The target was a lipocalin-like domain-containing protein from Xenorhabdus.

Target sequence: MKKRLTVGVLALSFCGYGLAGTNIKNDIIGIWAMTPLETGRANVVEFKENNVTYLYPFTCLRNGKKVISGTYYNGVTYDNEMERSTYSISNDVISITFNGEKKPYILLRFKGVEKQRGKTILKLSEVYGPIIGSTKTEFSYTKTDKIQPLCAQFFDN

Starting minibinder sequence: SEATAKIKGVFFLQGLYALPAITQEQQIALLQAVANGVTSEEQFEKLESILNKAYELYKERHPEASEEQKEDVKKHKDELIAFFRKTLEEALQ

Folding the sequences together gives this model.
Amino acid sequence: MKKRLTVGVLALSFCGYGLAGTNIKNDIIGIWAMTPLETGRANVVEFKENNVTYLYPFTCLRNGKKVISGTYYNGVTYDNEMERSTYSISNDVISITFNGEKKPYILLRFKGVEKQRGKTILKLSEVYGPIIGSTKTEFSYTKTDKIQPLCAQFFDN
Amino acid sequence: SEATAKIKGVFFLQGLYALPAITQEQQIALLQAVANGVTSEEQFEKLESILNKAYELYKERHPEASEEQKEDVKKHKDELIAFFRKTLEEALQ
Repeated sequence: MKKRLTVGVLALSFCGYGLAGTNIKNDIIGIWAMTPLETGRANVVEFKENNVTYLYPFTCLRNGKKVISGTYYNGVTYDNEMERSTYSISNDVISITFNGEKKPYILLRFKGVEKQRGKTILKLSEVYGPIIGSTKTEFSYTKTDKIQPLCAQFFDN
Repeated sequence: SEATAKIKGVFFLQGLYALPAITQEQQIALLQAVANGVTSEEQFEKLESILNKAYELYKERHPEASEEQKEDVKKHKDELIAFFRKTLEEALQ
């Protein structure tokens, strides 16, 4: 069994982020698609400038050759009535609260943003959420222009 | 709202799927129920049984979890079961 070490260019991406929490907001604006986990978890998150966020809990499931993902099993289609959420940032923690609720549902720790060869990668870890058995799991998100899960990567492995 | 309850249900199921005791057929059945609702008492009882067994497995596989963490997981399980019961009641009215 052979393992190859890949040395990335990480230092350039982090130079401005460790100094001020206010820069985190500028760095997270946009649409971000999670690199699928072994369980098929492949969420998409959108952070907007007006402190609005949308969470799209996609799951990549293999049923024969079909990808099963989205908020609901019956399709992959994004529903136009996605629930609005708000976010706030305190230090390196992003708190996400569903509209009409008082307590955050999800707390995410900002780990950094990496830029390489036309891709922008956001690194987050979960501080708090409804995910059973989760411990400080780090998630990688690729910046994109579409609400679309990266399920092709899941099936290639 | 209903949309929020569905989204929370999917997030909870994503965590639950990390437990190897849930078969792919059970995963699909649970996700179908979140998406389409529950339409029979038999379906509800089957899904409730799956979720309750998964919670017991969670506790077995995570002895390091605090009592607060276990209670929070149970709360999310119970909320999903309640969502399923609500959709069943609507289907039978």

All structures and binding effects here were computed, not measured, and may be mistaken.

## Step 1: K6F

Binder K6, on helix 1, lay against target Y72. K6F was predicted to be unfavorable for binding. The phenylalanine met target G70, Y73 and Y78 instead, and these contacts did not explain the loss. The starting sequence remained the working design, the best so far and the basis for the next change.

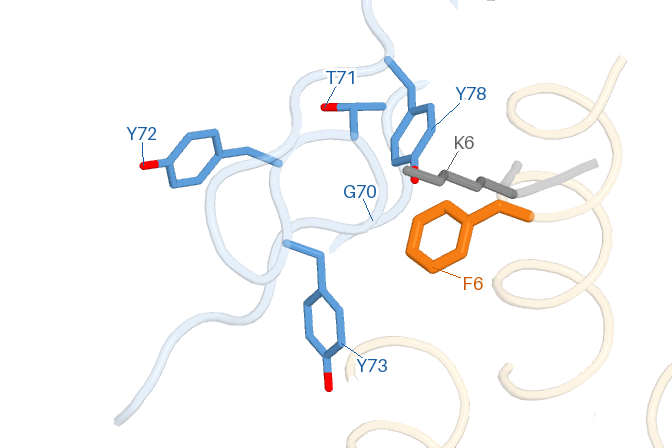
K6F near target G70, Y72, Y73 and Y78, with the old side chain gray, the new one orange and target residues blue. Throughout, dashed lines are the polar contacts of just the one model drawn; some don't hold up in repeat predictions, and the text doesn't count them.

## Step 2: Q14R

Binder Q14, on helix 1, rested against target R41 and hydrogen-bonded to N43, T59 and the F58 backbone. The Q14R variant's predicted binding fell far below the working design's, and no reliable pose emerged. A glutamine amide both donates and accepts hydrogen bonds, whereas arginine is longer, only donates, and would bring positive charge close to target R41. Any of these differences could have disrupted the site, and Q14 was kept.

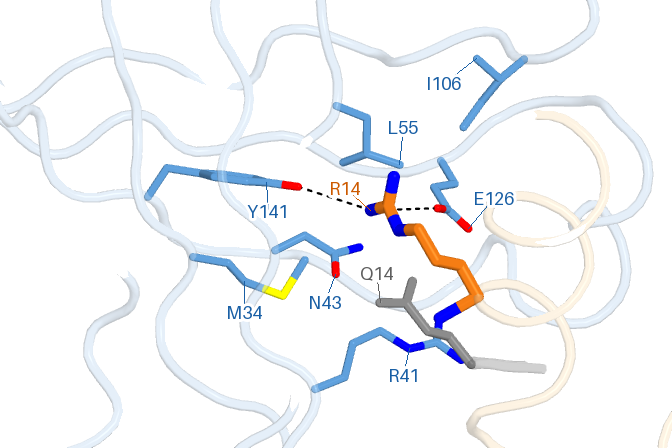
Q14R with target R41, N43, L55 and I106.

## Step 3: S1G+L31M

Binder S1 hydrogen-bonded to target E83, and L31, on helix 2, contacted target I68. S1G+L31M gave predicted affinity about level with the working design. G1 held no stable contact and M31 only grazed target T59 and Y72, while binder D72 gained a salt bridge to target K103. The lost contacts were perhaps minor, or offset by that bridge. Neither change was retained.

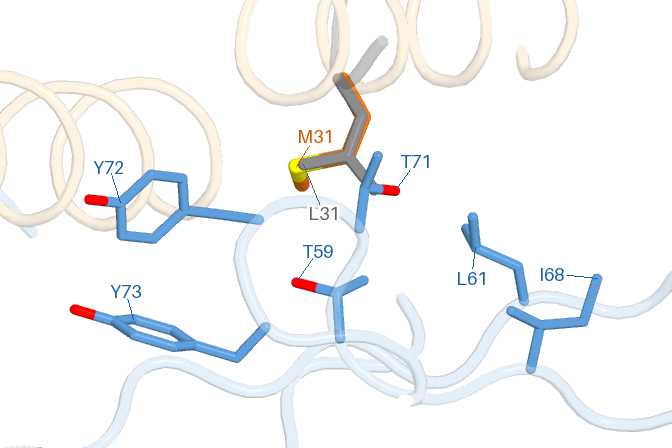
L31M with target T59, I68 and Y72.

## Step 4: G15V+A18T+Q32W

On helix 1, binder G15 lightly touched target I131 and I132, and A18 brushed T39. Q32, on helix 2, lay against target Y73. Modelled against the target, G15V+A18T+Q32W showed a large loss in affinity and could not be placed with confidence. Valine and threonine are β-branched and suit helices poorly, and tryptophan needs considerable room, but the cause could not be isolated. All were discarded.

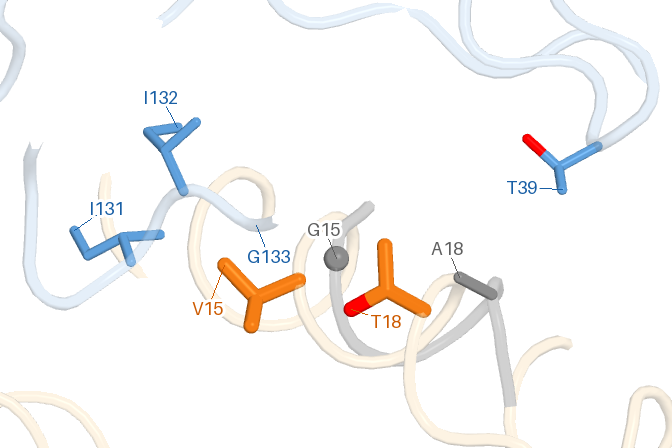
G15V and A18T with target T39, I131 and I132.

## Step 5: I7T+V10T+Q32E

Binder I7 contacted target P57, M82 and F98, V10 also met P57, and Q32 met Y73. With I7T+V10T+Q32E, recognition of the target was expected to continue essentially unaltered. Both threonines still reached P57, and T7 kept F98 but not M82. E32 formed a salt bridge with target K66, while binder F12, L16 and V73 left target I132. The new charge pair may have compensated for reduced hydrophobic contact. The working design stood.

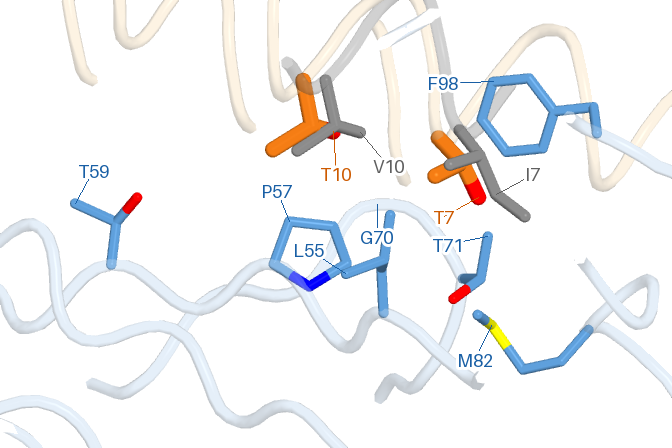
I7T and V10T with target P57, M82 and F98.

## Step 6: Q27S+L31W+Y58R

Binder Q27, on helix 2, had no lasting contact, L31 touched target I68, and Y58, on helix 3, lay against target I132. Q27S+L31W+Y58R was predicted to be strongly unfavorable for binding, with no dependable pose. Crowding by tryptophan or a charge beside the nonpolar I132 were plausible but untested causes. The set was dropped.

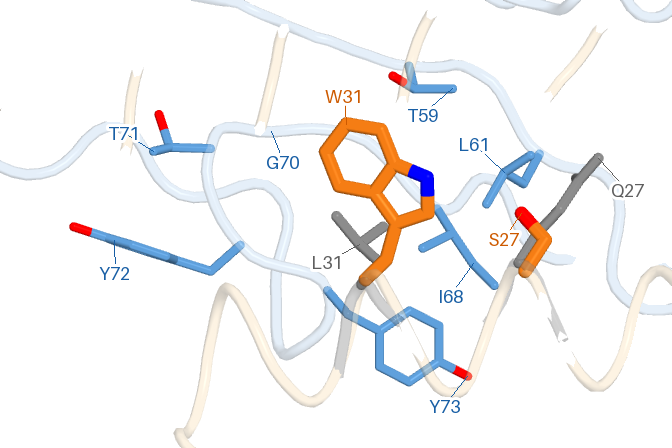
L31W and Q27S, with the variant laid onto the earlier design's pose, near target T59, L61 and I68.

## Step 7: T4R+Y17D

On helix 1, binder T4 hydrogen-bonded to target E83 and touched F98, while Y17 skimmed target T39. The T4R+Y17D variant outperformed the working design in predicted binding and replaced it.

The pose shifted. R4 kept F98, formed a salt bridge with target E101, hydrogen-bonded to the M82 and N99 backbones, and bonded to E83 through its own backbone. D17 settled against T39. Binder F12 moved from target I132 to I131, L16 lost I132, and L31 gained T59. A long cationic side chain plausibly suited the acidic patch around E83 and E101, although neither change was tested alone.

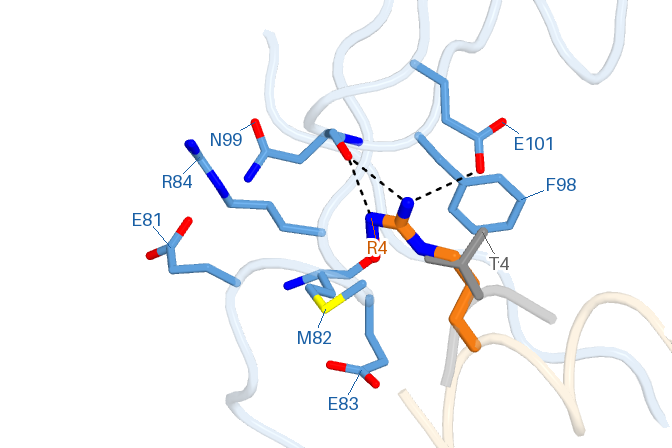
T4R with target M82, E83, F98, N99 and E101.

## Step 8: G15Y+D17Y+Q27L

Binder G15 made slight contact with target I131, D17 rested on T39, and Q27 still lacked a stable partner. G15Y+D17Y+Q27L, which restored the original Y17, gave a predicted affinity gain and became the working design.

The pose moved again. Y15 lay against target I131 and S134, Y17 kept T39, and L27 reached L61. Binder F11 gained target P130 and A18 gained T39, while R4 lost its bonds to M82 and E83 and F12 loosened from I131. Covering the nonpolar I131 and L61 may have helped, and replacing glycine may have steadied helix 1, but the contributions could not be separated.

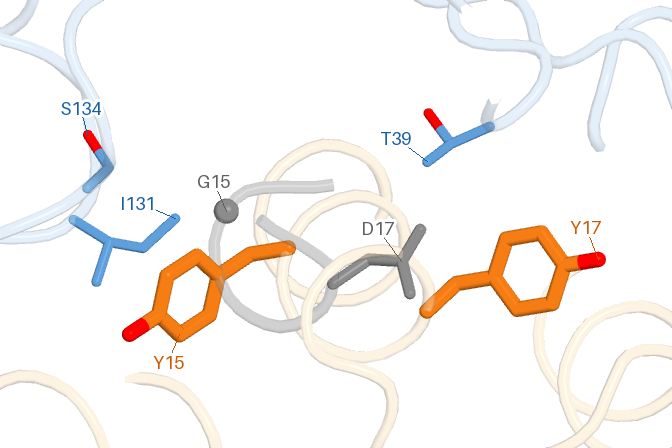
G15Y and D17Y with target T39, I131 and S134.

## Step 9: Q24M

Binder Q24, on helix 2, hydrogen-bonded to the backbone of target R62. Assessed against the target, Q24M showed no real change in computed affinity. Methionine only brushed R62, and binder A3 picked up target Y78. The hydrogen bond therefore seemed dispensable, though Q24 was left in place.

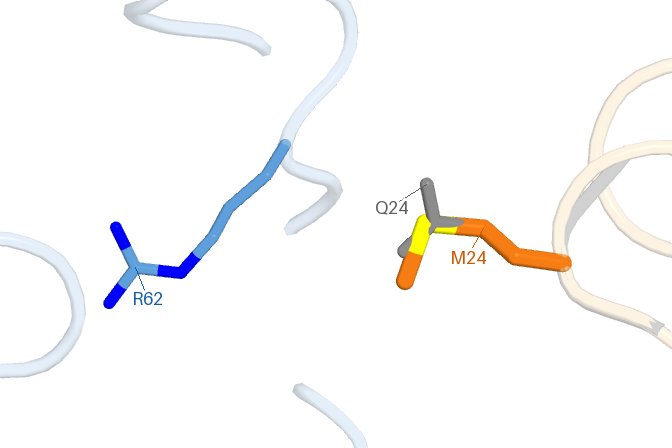
Q24M beside target R62, with the old binder laid onto the new pose.

## Step 10: A35L

Binder A35, on helix 2, had no consistent target contact in the working design. With A35L, predicted recognition stayed about the same. Leucine just reached target N74, probably burying too little surface to matter, and was not adopted.

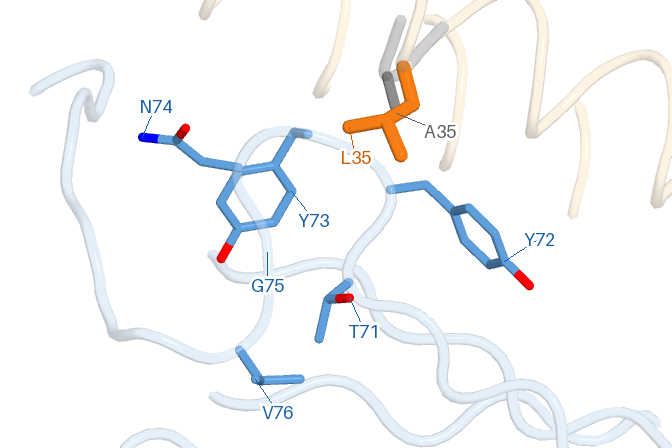
A35L with target Y72, Y73 and N74.

## Step 11: F12Y

Binder F12, on helix 1, only grazed target I131. F12Y was predicted to be highly unfavorable for binding and yielded no trustworthy pose. So light a contact did not explain the size of the effect. The added hydroxyl may have been buried without a partner, at the interface or within the binder. F12 was retained.

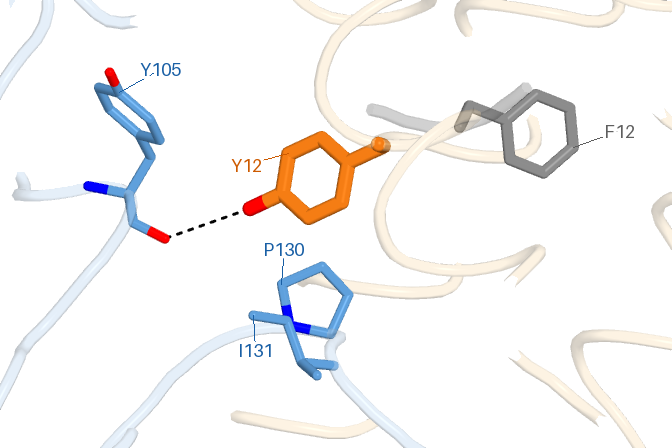
F12Y with target Y105, P130 and I131.

## Step 12: V10A

Binder V10, on helix 1, sat against target P57. The V10A variant's modelled binding surpassed that of the working design, and the change was carried forward.

Alanine still touched P57. Binder I7 gained target T71, L31 regained I68 and V34 reached G70, while F11 lost I106 and Q24 lost its bond to R62. The smaller, helix-favoring residue may have let helices 1 and 2 settle against the target's I68–T71 stretch. Consistent with this, the valine-sized threonine had brought no predicted gain in step 5, albeit alongside other changes.

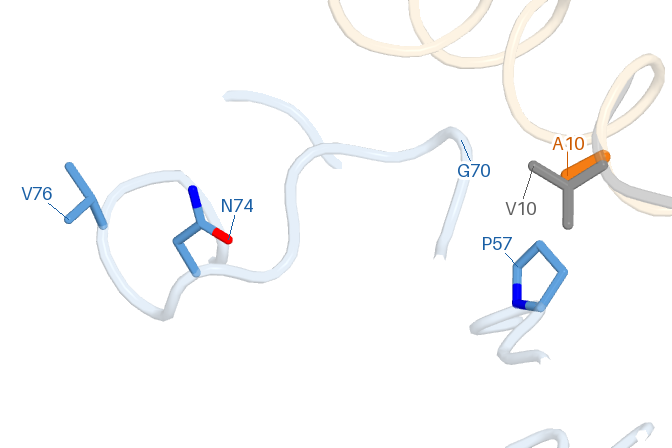
V10A with target P57, G70, N74 and V76.

## Step 13: Q32Y

Binder Q32 now made only marginal contact with target I68. Q32Y led to a predicted affinity loss and was set aside. The tyrosine found no stable partner. Binder I7 gained target Y72, but V34 lost G70, and on helix 4, E68 and Q69 lost target I132 and G133, respectively. The ring may have disturbed the binder's seating without adding a contact of its own.

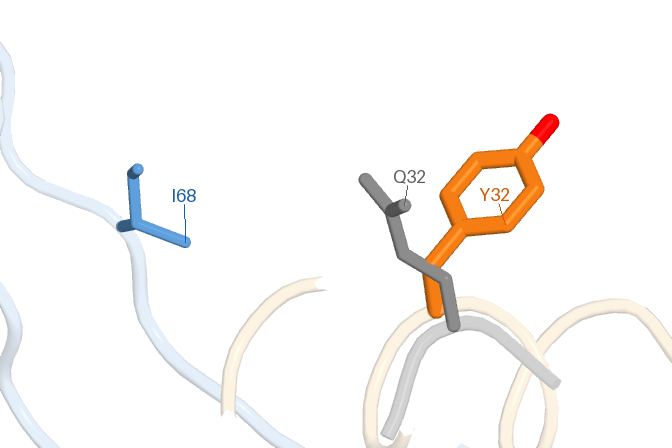
Q32Y beside target I68.

## Step 14: S1Y+D72L

Binder S1 hydrogen-bonded to target E83. Binder D72, on helix 4, lay against target I132 and hydrogen-bonded to its backbone. Evaluated against the target, S1Y+D72L showed a loss in predicted affinity, and neither change was kept.

Y1 rested on E83 without the hydrogen bond, and L72 turned to target Y128. Binder A3 and K6 gained target E81 and K8 bonded to Y105, but I7, I28 and A35 lost target T71, I68 and G70, respectively. Because S1 had seemed expendable in step 3, losing the aspartate's hold on I132 was the likelier cause, though unproven.

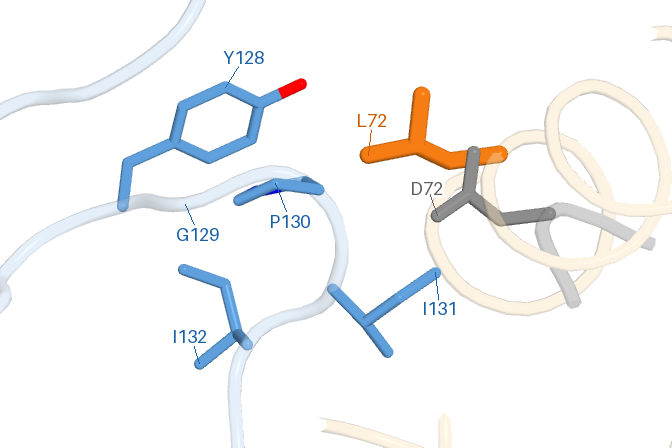
D72L with target Y128, P130, I131 and I132.

## Step 15: F11N+Q24E

Binder F11, on helix 1, nestled among target L55, P57, Y105 and P130, and Q24 touched target L61. With F11N+Q24E, recognition of the target was expected to deteriorate sharply, and the working design was unchanged.

N11 hydrogen-bonded to target N43 but gave up the hydrophobic cluster, whereas E24 kept L61. Binder V73 gained target I131, while K6, I7 and E68 lost target Y72, E83 and I132, respectively. Vacating the cluster was the probable cause, as position 24 had tolerated methionine, although a penalty from glutamate could not be excluded.

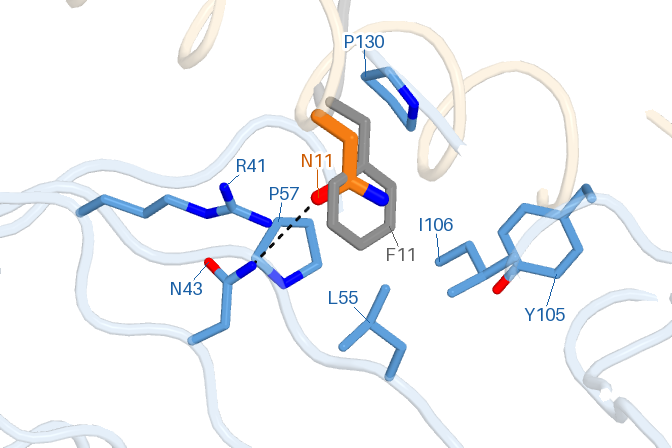
F11N with target N43, L55, P57, Y105 and P130.

## Final design and target preferences

The best design came from step 12 and carried T4R+V10A+G15Y+Q27L. It had a confidently modelled interface and was predicted to bind far better than the starting sequence.

Final sequence: SEARAKIKGAFFLQYLYALPAITQEQLIALLQAVANGVTSEEQFEKLESILNKAYELYKERHPEASEEQKEDVKKHKDELIAFFRKTLEEALQ

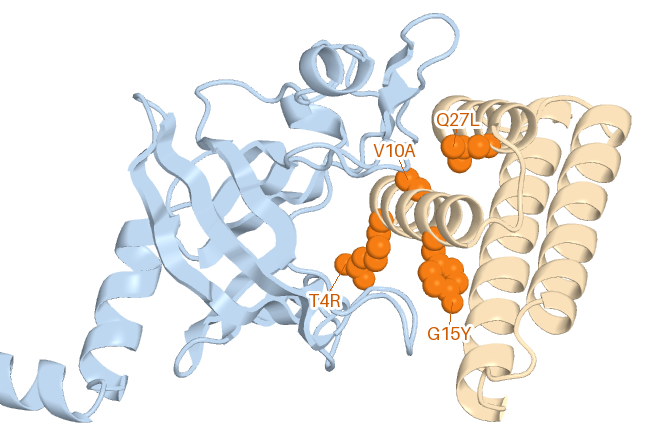
The final complex, with the target pale blue, the binder pale orange and side chains that differ from the start as orange spheres.

The predictions favored an interface built on binder helix 1, with an aromatic F11 against target L55, P57, Y105 and P130, and a neutral amide at 14 bonding to target N43, T59 and the F58 backbone. They also favored a small residue at 10 over target P57 and phenylalanine at 12 beside I131. With less direct support, they favored cationic R4 and K8 facing the acidic patch of target E83 and E101, and tyrosine at 15 against I131.

On the flanks, nonpolar binder I28 and L31 covered target L61 and I68, and binder D72 and H76 hydrogen-bonded to the backbone of the target's P130–I132 loop. L27 arrived in a favorable step but was not among the final contacts. Positions 24 and 35 tolerated methionine and leucine, respectively, without benefit.

The predictions argued against arginine at 14, tyrosine at 12, phenylalanine at 6 and tyrosine at 32, each tested alone. From combined changes, they also cautioned against a small polar residue at 11 and leucine at 72.